Designing a small binder for an Mth938-like protein

Let's begin with the surface that the binder covered. It belonged to an Mth938-like domain-containing protein from Hyphomicrobiales, and it consisted of several strands and their adjoining loops. One strand offered backbone groups for hydrogen bonding, aromatic and aliphatic side chains clustered beside it, and charged residues lay around them.

The target's sequence was: MSFSEDERHLPGRFAIDAYGDGGFRFGDLSHRGSLLALPSGMWAWRCGSPTDLDAAAFERVLQEAEAIDTLLIGTGADLAPLKRDLRQALREAGMVVEVMATGAAARTWNVLIAEERRVAAALLAVA

The starting design, a 64-residue minibinder, was: MARYRVRVIYRDKDGKVVREEFEMEAPEELAKLKPSDMAWALYDEIREKLGVSWEDLFASAEKI

The two are predicted to dock like this:
Amino acid sequence: MSFSEDERHLPGRFAIDAYGDGGFRFGDLSHRGSLLALPSGMWAWRCGSPTDLDAAAFERVLQEAEAIDTLLIGTGADLAPLKRDLRQALREAGMVVEVMATGAAARTWNVLIAEERRVAAALLAVA
Amino acid sequence: MARYRVRVIYRDKDGKVVREEFEMEAPEELAKLKPSDMAWALYDEIREKLGVSWEDLFASAEKI
């Protein structure tokens, strides 16, 4: 079975217009929960906290890594460290990994997609 | 009360992405909001109608 754009939650990349209160707003849409913004589109992400950030959480990111130069990881209200093995695995897939608080990641995402950069963002929701 | 068209994208229990439209009644005051804000105001009602996790739902709404 081959993947197609019809299998994504929301094809295309959108600026994040607002975040907080447990969710994100982008384009004409609202989403409560964490968010993966990938080359394939915007996906719901089931991670709720930095302790949930393991290899399984990044499986879809790794599947799309050939299309990603820079991966932004928003770790919540404050910067939280990634596990060393996870950071290494993401780098070995060819991505520059930038870890920061979710707000900074969302703002950086908006700048980089406006520049048509090959960027992805994995964003934990914040209150 | 006014009527609003709601558009949703969610993942069903089989993992399949589903796109649906439906109408619902809501206060007239929501009509001044942009679609994402309107859907945010209705989010819990939409989620319960669909029976999905709020983490699996993207939604927008507009007055009709």

Every structure and every change in binding that I'll describe was computed, not measured. At each step, a script made one or two swaps in the best design so far, which I'll call the baseline. At the outset, the binder met the target mainly through its second helix and third strand.

Step 1 was A59→R, in the binder's third strand. The takeaway for this swap was that predicted binding deteriorated. A59 had made a backbone-to-backbone hydrogen bond with target S30, and the arginine variant could not be placed reliably. A long side chain may have been hard to fit where the two backbones met.

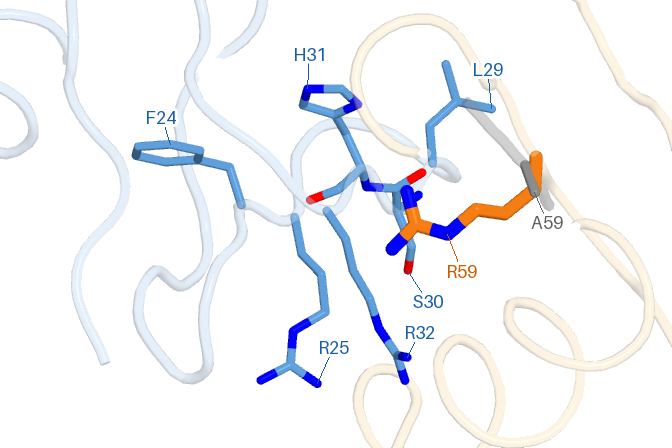
A59→R laid onto the earlier design's pose, with the old side chain in gray, the new one in orange, and target residues including L29, S30 and H31 in blue. The close-ups each come from a single predicted structure, whose polar contacts are dashed; only those that persist from model to model count as bonds in the text.

Step 2 combined E55→K, in a binder loop, with F58→Y, in the third strand. Against the target, this form was predicted to perform worse than the baseline. E55 had only grazed the target, near R32 and R46, whereas F58 had nestled among target residues including F26, L29, H31, M42 and W43. No trustworthy arrangement emerged afterward. Either a positive charge near arginines or a hydroxyl in a largely nonpolar pocket could have been responsible.

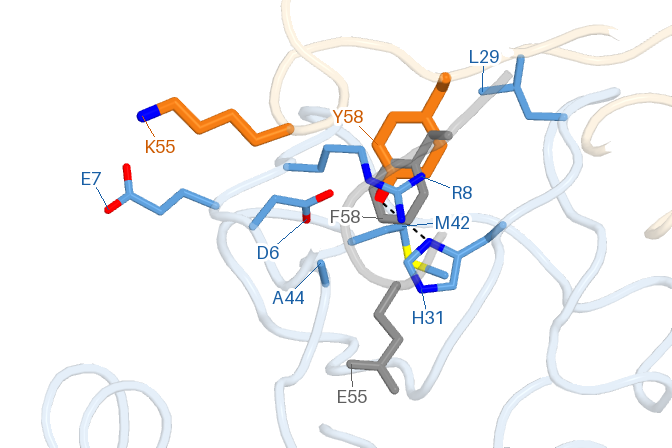
E55→K and F58→Y, with target residues including E7, R8, L29, H31 and M42.

Step 3 paired R11→N, in the first strand, with W40→Q, in the second helix. By the model's reckoning, this variant was a weaker binder than the baseline. R11 had hydrogen-bonded to target H9 and leaned on W43, while binder W40 had lain across target D21, G23, S30 and R32. The new contacts were uncertain. Losing the broad tryptophan ring was a plausible cost, but the two swaps were not separated.

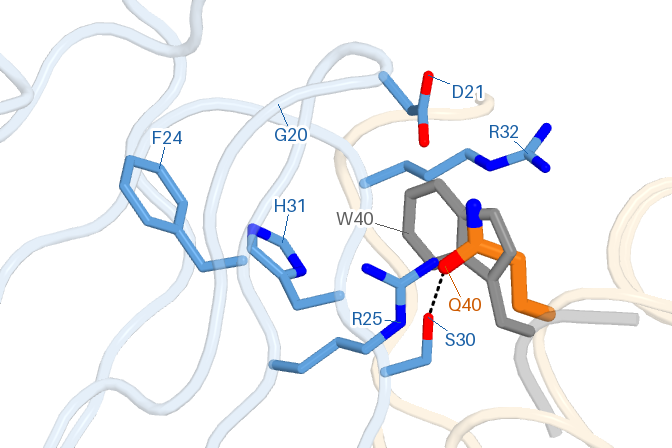
W40→Q, with target residues including D21, R25, S30 and R32.

Step 4 brought R11→Y together with A59→G. In this variant, the modelled interaction with the target was weakened. The swaps involved the binder's hydrogen-bonding partners for target H9 and S30, and left no dependable picture of the complex. Glycine might have loosened the third strand, or tyrosine might have fitted poorly beside H9.

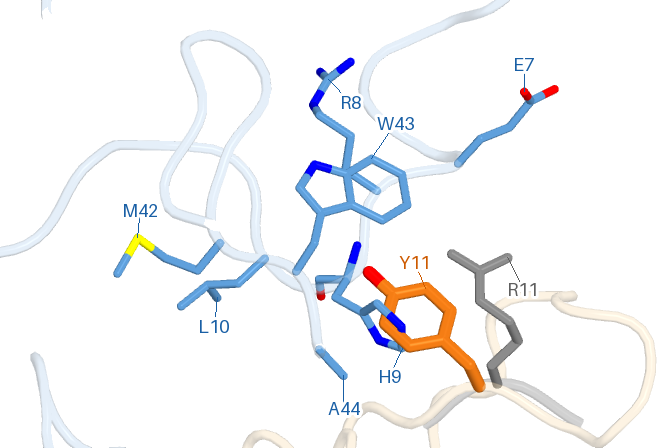
R11→Y laid onto the earlier design's pose, with target residues including R8, H9 and W43.

At step 5, W54→E, in the loop before the third strand, yielded a binder predicted to be tighter. The tryptophan had rested against target R32 and G33. Glutamate kept only the R32 contact, and binder F58 lost touch with target L10 and M42. A negative charge beside an arginine probably suited this spot better than a large ring did. E54 was carried forward.

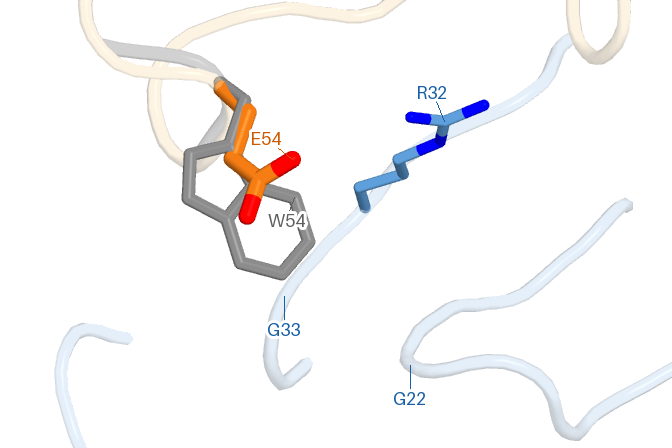
W54→E, with target G22, R32 and G33.

Step 6 tried S60→R, in the third strand. The takeaway here was a decline in computed binding. Serine had sat against target D28 and L29, and with arginine the binder found no well-defined position. You might expect arginine to welcome a nearby aspartate, but its bulk may have outweighed any attraction.

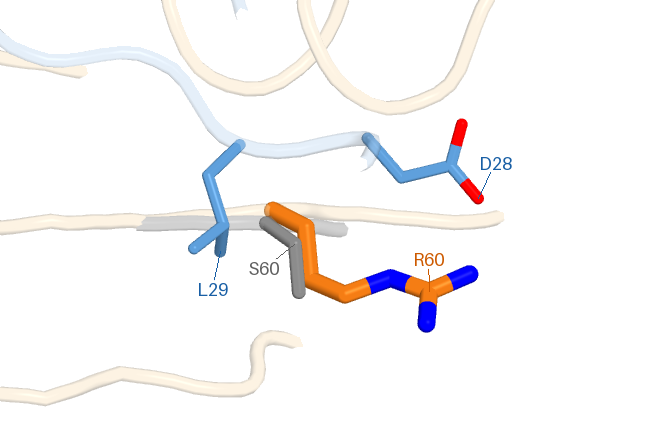
S60→R, with target D28 and L29.

Step 7 was Y43→Q, in the second helix. Against the target, this form was expected to fare worse than the baseline. Tyrosine had lain along target S30, H31 and R32 and hydrogen-bonded to the R32 backbone. Glutamine can also make hydrogen bonds, yet the variant's placement was unresolved, suggesting that the ring's shape or reach mattered.

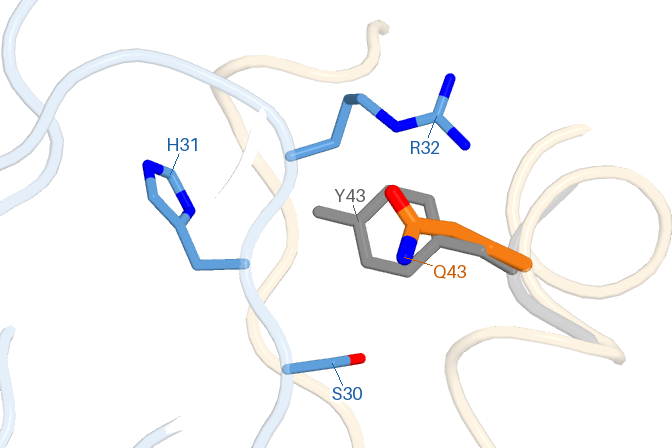
Y43→Q, with target S30, H31 and R32.

Step 8 tested Y43→M. As the model had it, this variant was a weaker binder than the baseline. Methionine still touched target S30 and R32, but the H31 contact and the hydrogen bond were gone. Taken together, the two replacements suggested that tyrosine was useful for combining a flat packing surface with a well-placed hydroxyl.

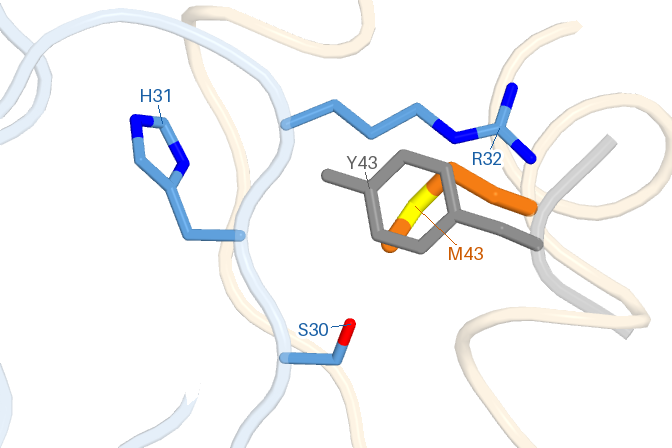
Y43→M, with target S30, H31 and R32.

Step 9 made the swap L57→T, in the third strand. In this variant, the predicted interaction was weakened. L57 had been linked to target H31 by a backbone hydrogen bond, and the threonine version gave no reliable contacts to compare. The contacts did not explain this result.

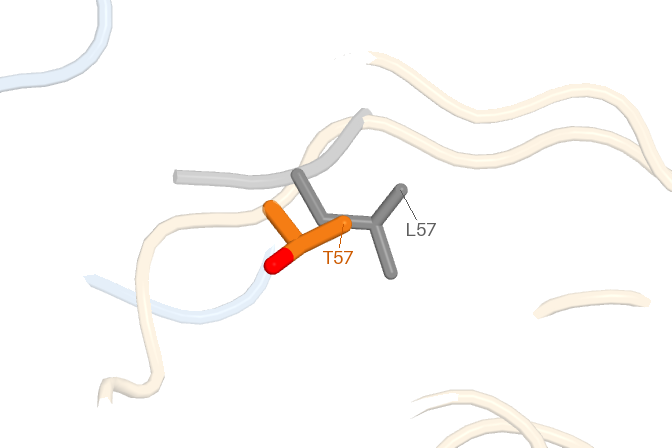
L57→T, with no target residue close enough to be drawn.

At step 10, S36→A, in the second helix, yielded a tighter binder in the prediction. Like serine, alanine fitted against target R25, D28 and L29 and kept the backbone-to-backbone hydrogen bond with D28, although a hydrogen bond to target S30 dropped out. This close-fitting spot perhaps preferred a small side chain with no hydroxyl to strip of water. A36 joined E54 in the baseline.

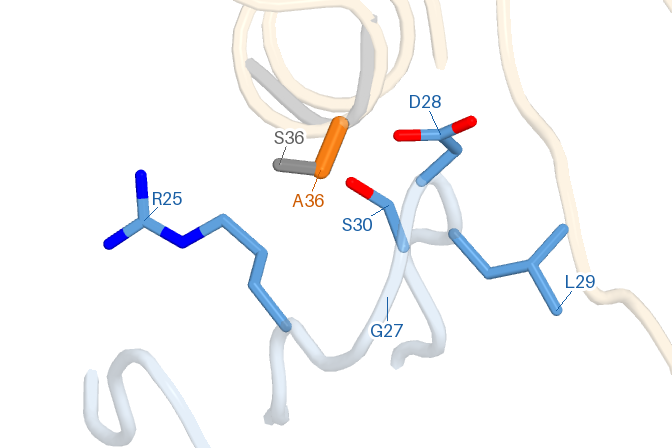
S36→A, with target residues including R25, D28, L29 and S30.

Step 11 changed that same position, A36→D. The upshot was that predicted binding deteriorated sharply. Alanine's fit against target R25, D28 and L29 gave way to a complex that could not be modelled with confidence. Aspartate probably brought both extra bulk and a negative charge too close to D28, despite the neighboring arginine.

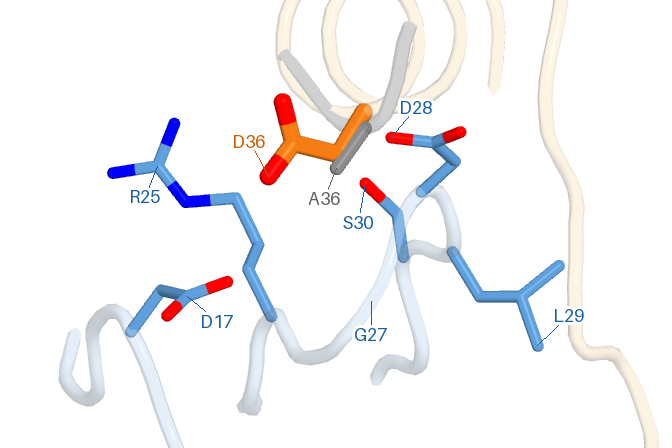
A36→D, with target residues including D17, R25, D28 and L29.

Step 12 was F58→M. Against the target, this form was predicted to perform on a par with the baseline. Methionine retained phenylalanine's contacts with target F26, L29, H31, W43 and A44, losing L35 and picking up H9. A flexible nonpolar chain could apparently stand in for the ring. With no clear gain, the baseline kept F58.

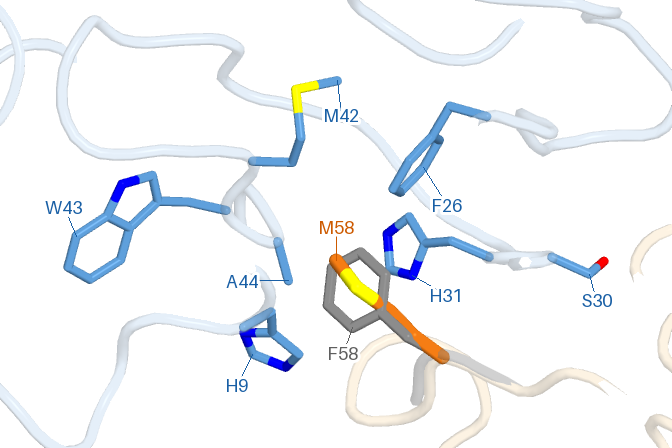
F58→M, with target residues including H9, F26, H31, W43 and A44.

Step 13 tried S60→G. By the model's reckoning, this variant was a stronger binder than the baseline. Serine had pressed against target D28, whereas glycine only brushed D28 and L29, and nearby binder F58 regained its contact with target M42. Removing the side chain may have let the strand settle, which would also fit the poor showing of arginine here. G60 was kept, alongside A36 and E54.

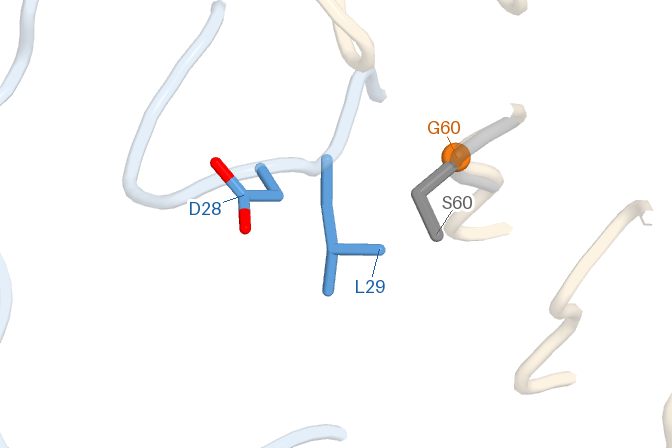
S60→G, with target D28 and L29.

Step 14 made F58→Y on its own. In this variant, the computed interaction was greatly weakened. Phenylalanine had occupied the pocket lined by target F26, L29, H31, M42 and W43, and the tyrosine variant had no convincing bound arrangement. The only addition was a hydroxyl, so the pocket probably lacked either room or a hydrogen-bonding partner for it.

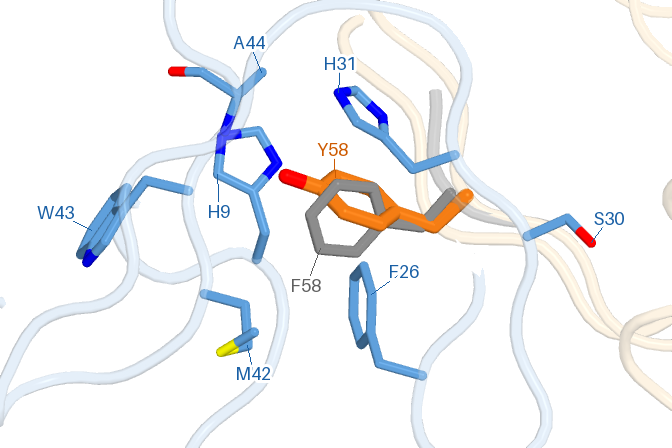
F58→Y, with target residues including F26, H31, M42 and W43.

At step 15, A36→L and A59→Y, applied together, yielded a binder predicted to be far looser. Y59 kept the backbone hydrogen bond with target S30 and added packing there. Leucine, however, lost alanine's snug contacts and merely skimmed the target around Y19, G20 and R25. Binder D37 also lost its salt bridge to target R25 and ended up near the like-charged target D21. I would suspect that leucine displaced the helix, though neither swap was tested alone.

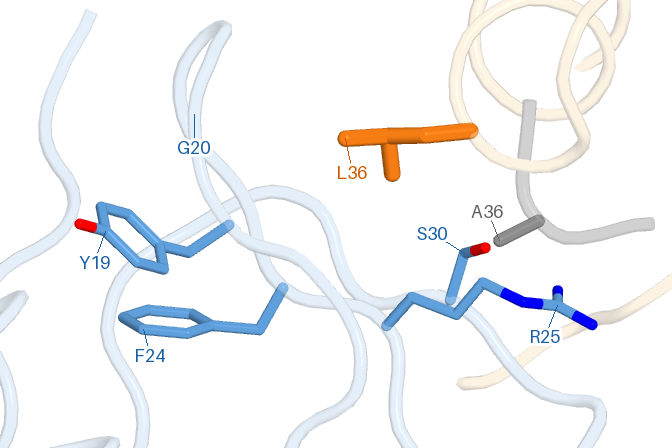
A36→L, with the old binder laid onto the new pose beside target Y19, G20, F24, R25 and S30.

Step 16 was F58→L. The takeaway for this swap was a steep fall in predicted binding. Phenylalanine had reached target F26, H31, W43 and their neighbors, while the leucine variant could not be positioned with any certainty. Being nonpolar was evidently not enough. The shorter, branched leucine may have lacked the reach of phenylalanine or methionine.

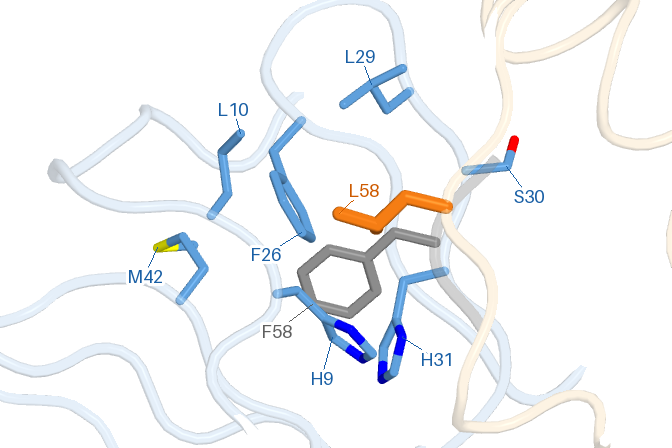
F58→L, with target residues including L10, F26, L29, H31 and M42.

Step 17 combined A39→G, in the second helix, with F58→M. Against the target, this form was predicted to perform better than the baseline. A39 had made no steady contact, and glycine came just within reach of target S30. M58 touched target F26, H31, W43 and A44, a smaller patch than phenylalanine had covered. Binder W40 and A59 gained backbone hydrogen bonds to target S30, and binder I9 met target L10, while binder Y43 lost its S30 contact. Glycine may have let the helix draw closer. F58→M alone had been neutral, but on an earlier baseline, so the credit stayed with the pair, and both were carried forward.

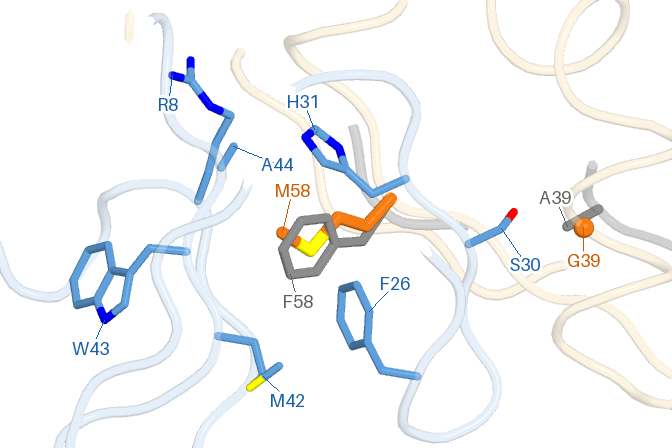
A39→G and F58→M, with target residues including F26, S30, H31, W43 and A44.

Step 18 tested W40→M. In the model's estimation, this variant was a much weaker binder than the baseline. Tryptophan had spanned target D21, G23, R25, S30 and R32, with backbone hydrogen bonds to S30 and R32. With methionine, no credible binding geometry emerged. A slender chain probably could not replace that wide, rigid surface.

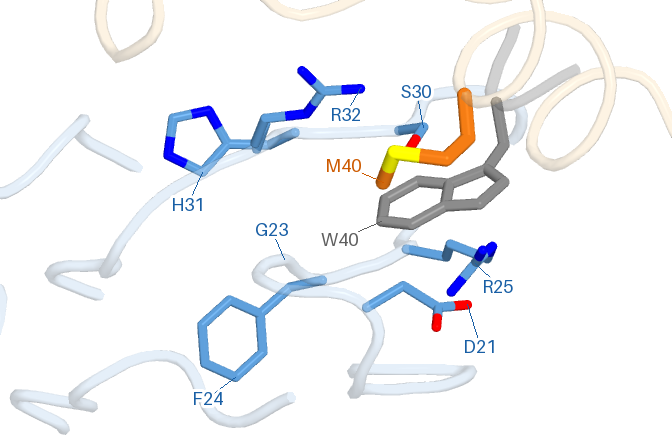
W40→M, with target residues including D21, G23, R25, S30 and R32.

Step 19 was E54→R. In this variant, the predicted interaction was severely weakened. By then, the baseline's E54 formed a salt bridge with target R32. Arginine still touched R32, but set one positive charge beside another. That supported the inference that charge explained glutamate's advantage over tryptophan, and E54 stayed.

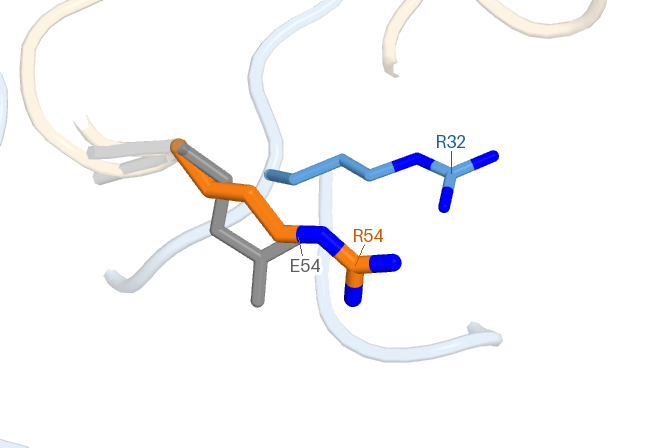
E54→R, with target R32.

The best design overall was therefore the one from step 17. It carried S36→A, A39→G, W54→E, F58→M and S60→G, was predicted to bind far better than the starting design, and had a confidently modelled interface.

Its sequence was: MARYRVRVIYRDKDGKVVREEFEMEAPEELAKLKPADMGWALYDEIREKLGVSEEDLMAGAEKI

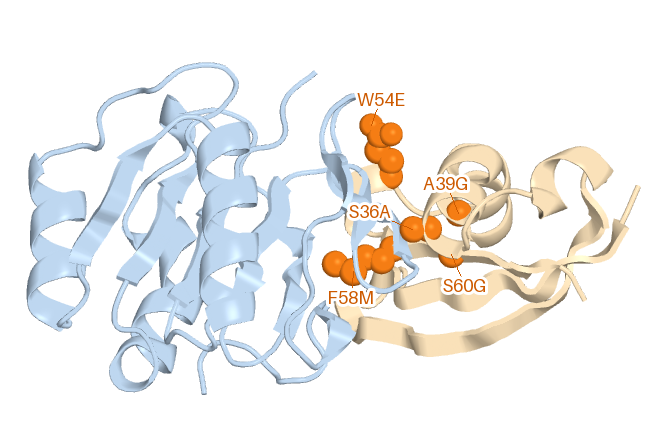
The whole final complex, with the target in pale blue, the binder in pale orange, and the side chains that differ from the start as orange spheres.

So what did this target want from a binder? The predictions favored a close approach to the target's stretch from D28 to R32, secured by backbone hydrogen bonds involving binder positions 36, 40, 57 and 59. Around it they favored small binder residues: alanine at 36 and 59, glycine at 60, and glycine at 39 when paired with M58. Larger side chains supplied the packing, with tryptophan at 40, tyrosine at 43, and phenylalanine or methionine at 58. Acidic residues answered the target's arginines: in the final model, binder D37 paired with R25, D44 and E54 with R32, E55 with R46, and D56 with R8 and R46, although only position 54 was tested alone.

The predictions argued against a positive charge at binder position 54, aspartate at 36, arginine at 59 or 60, threonine at 57, and tyrosine or leucine at 58, and against giving up the rings at 40 and 43. They favored a binder that was small where the backbones met, well fitted where its large side chains packed, and negative where it faced arginine.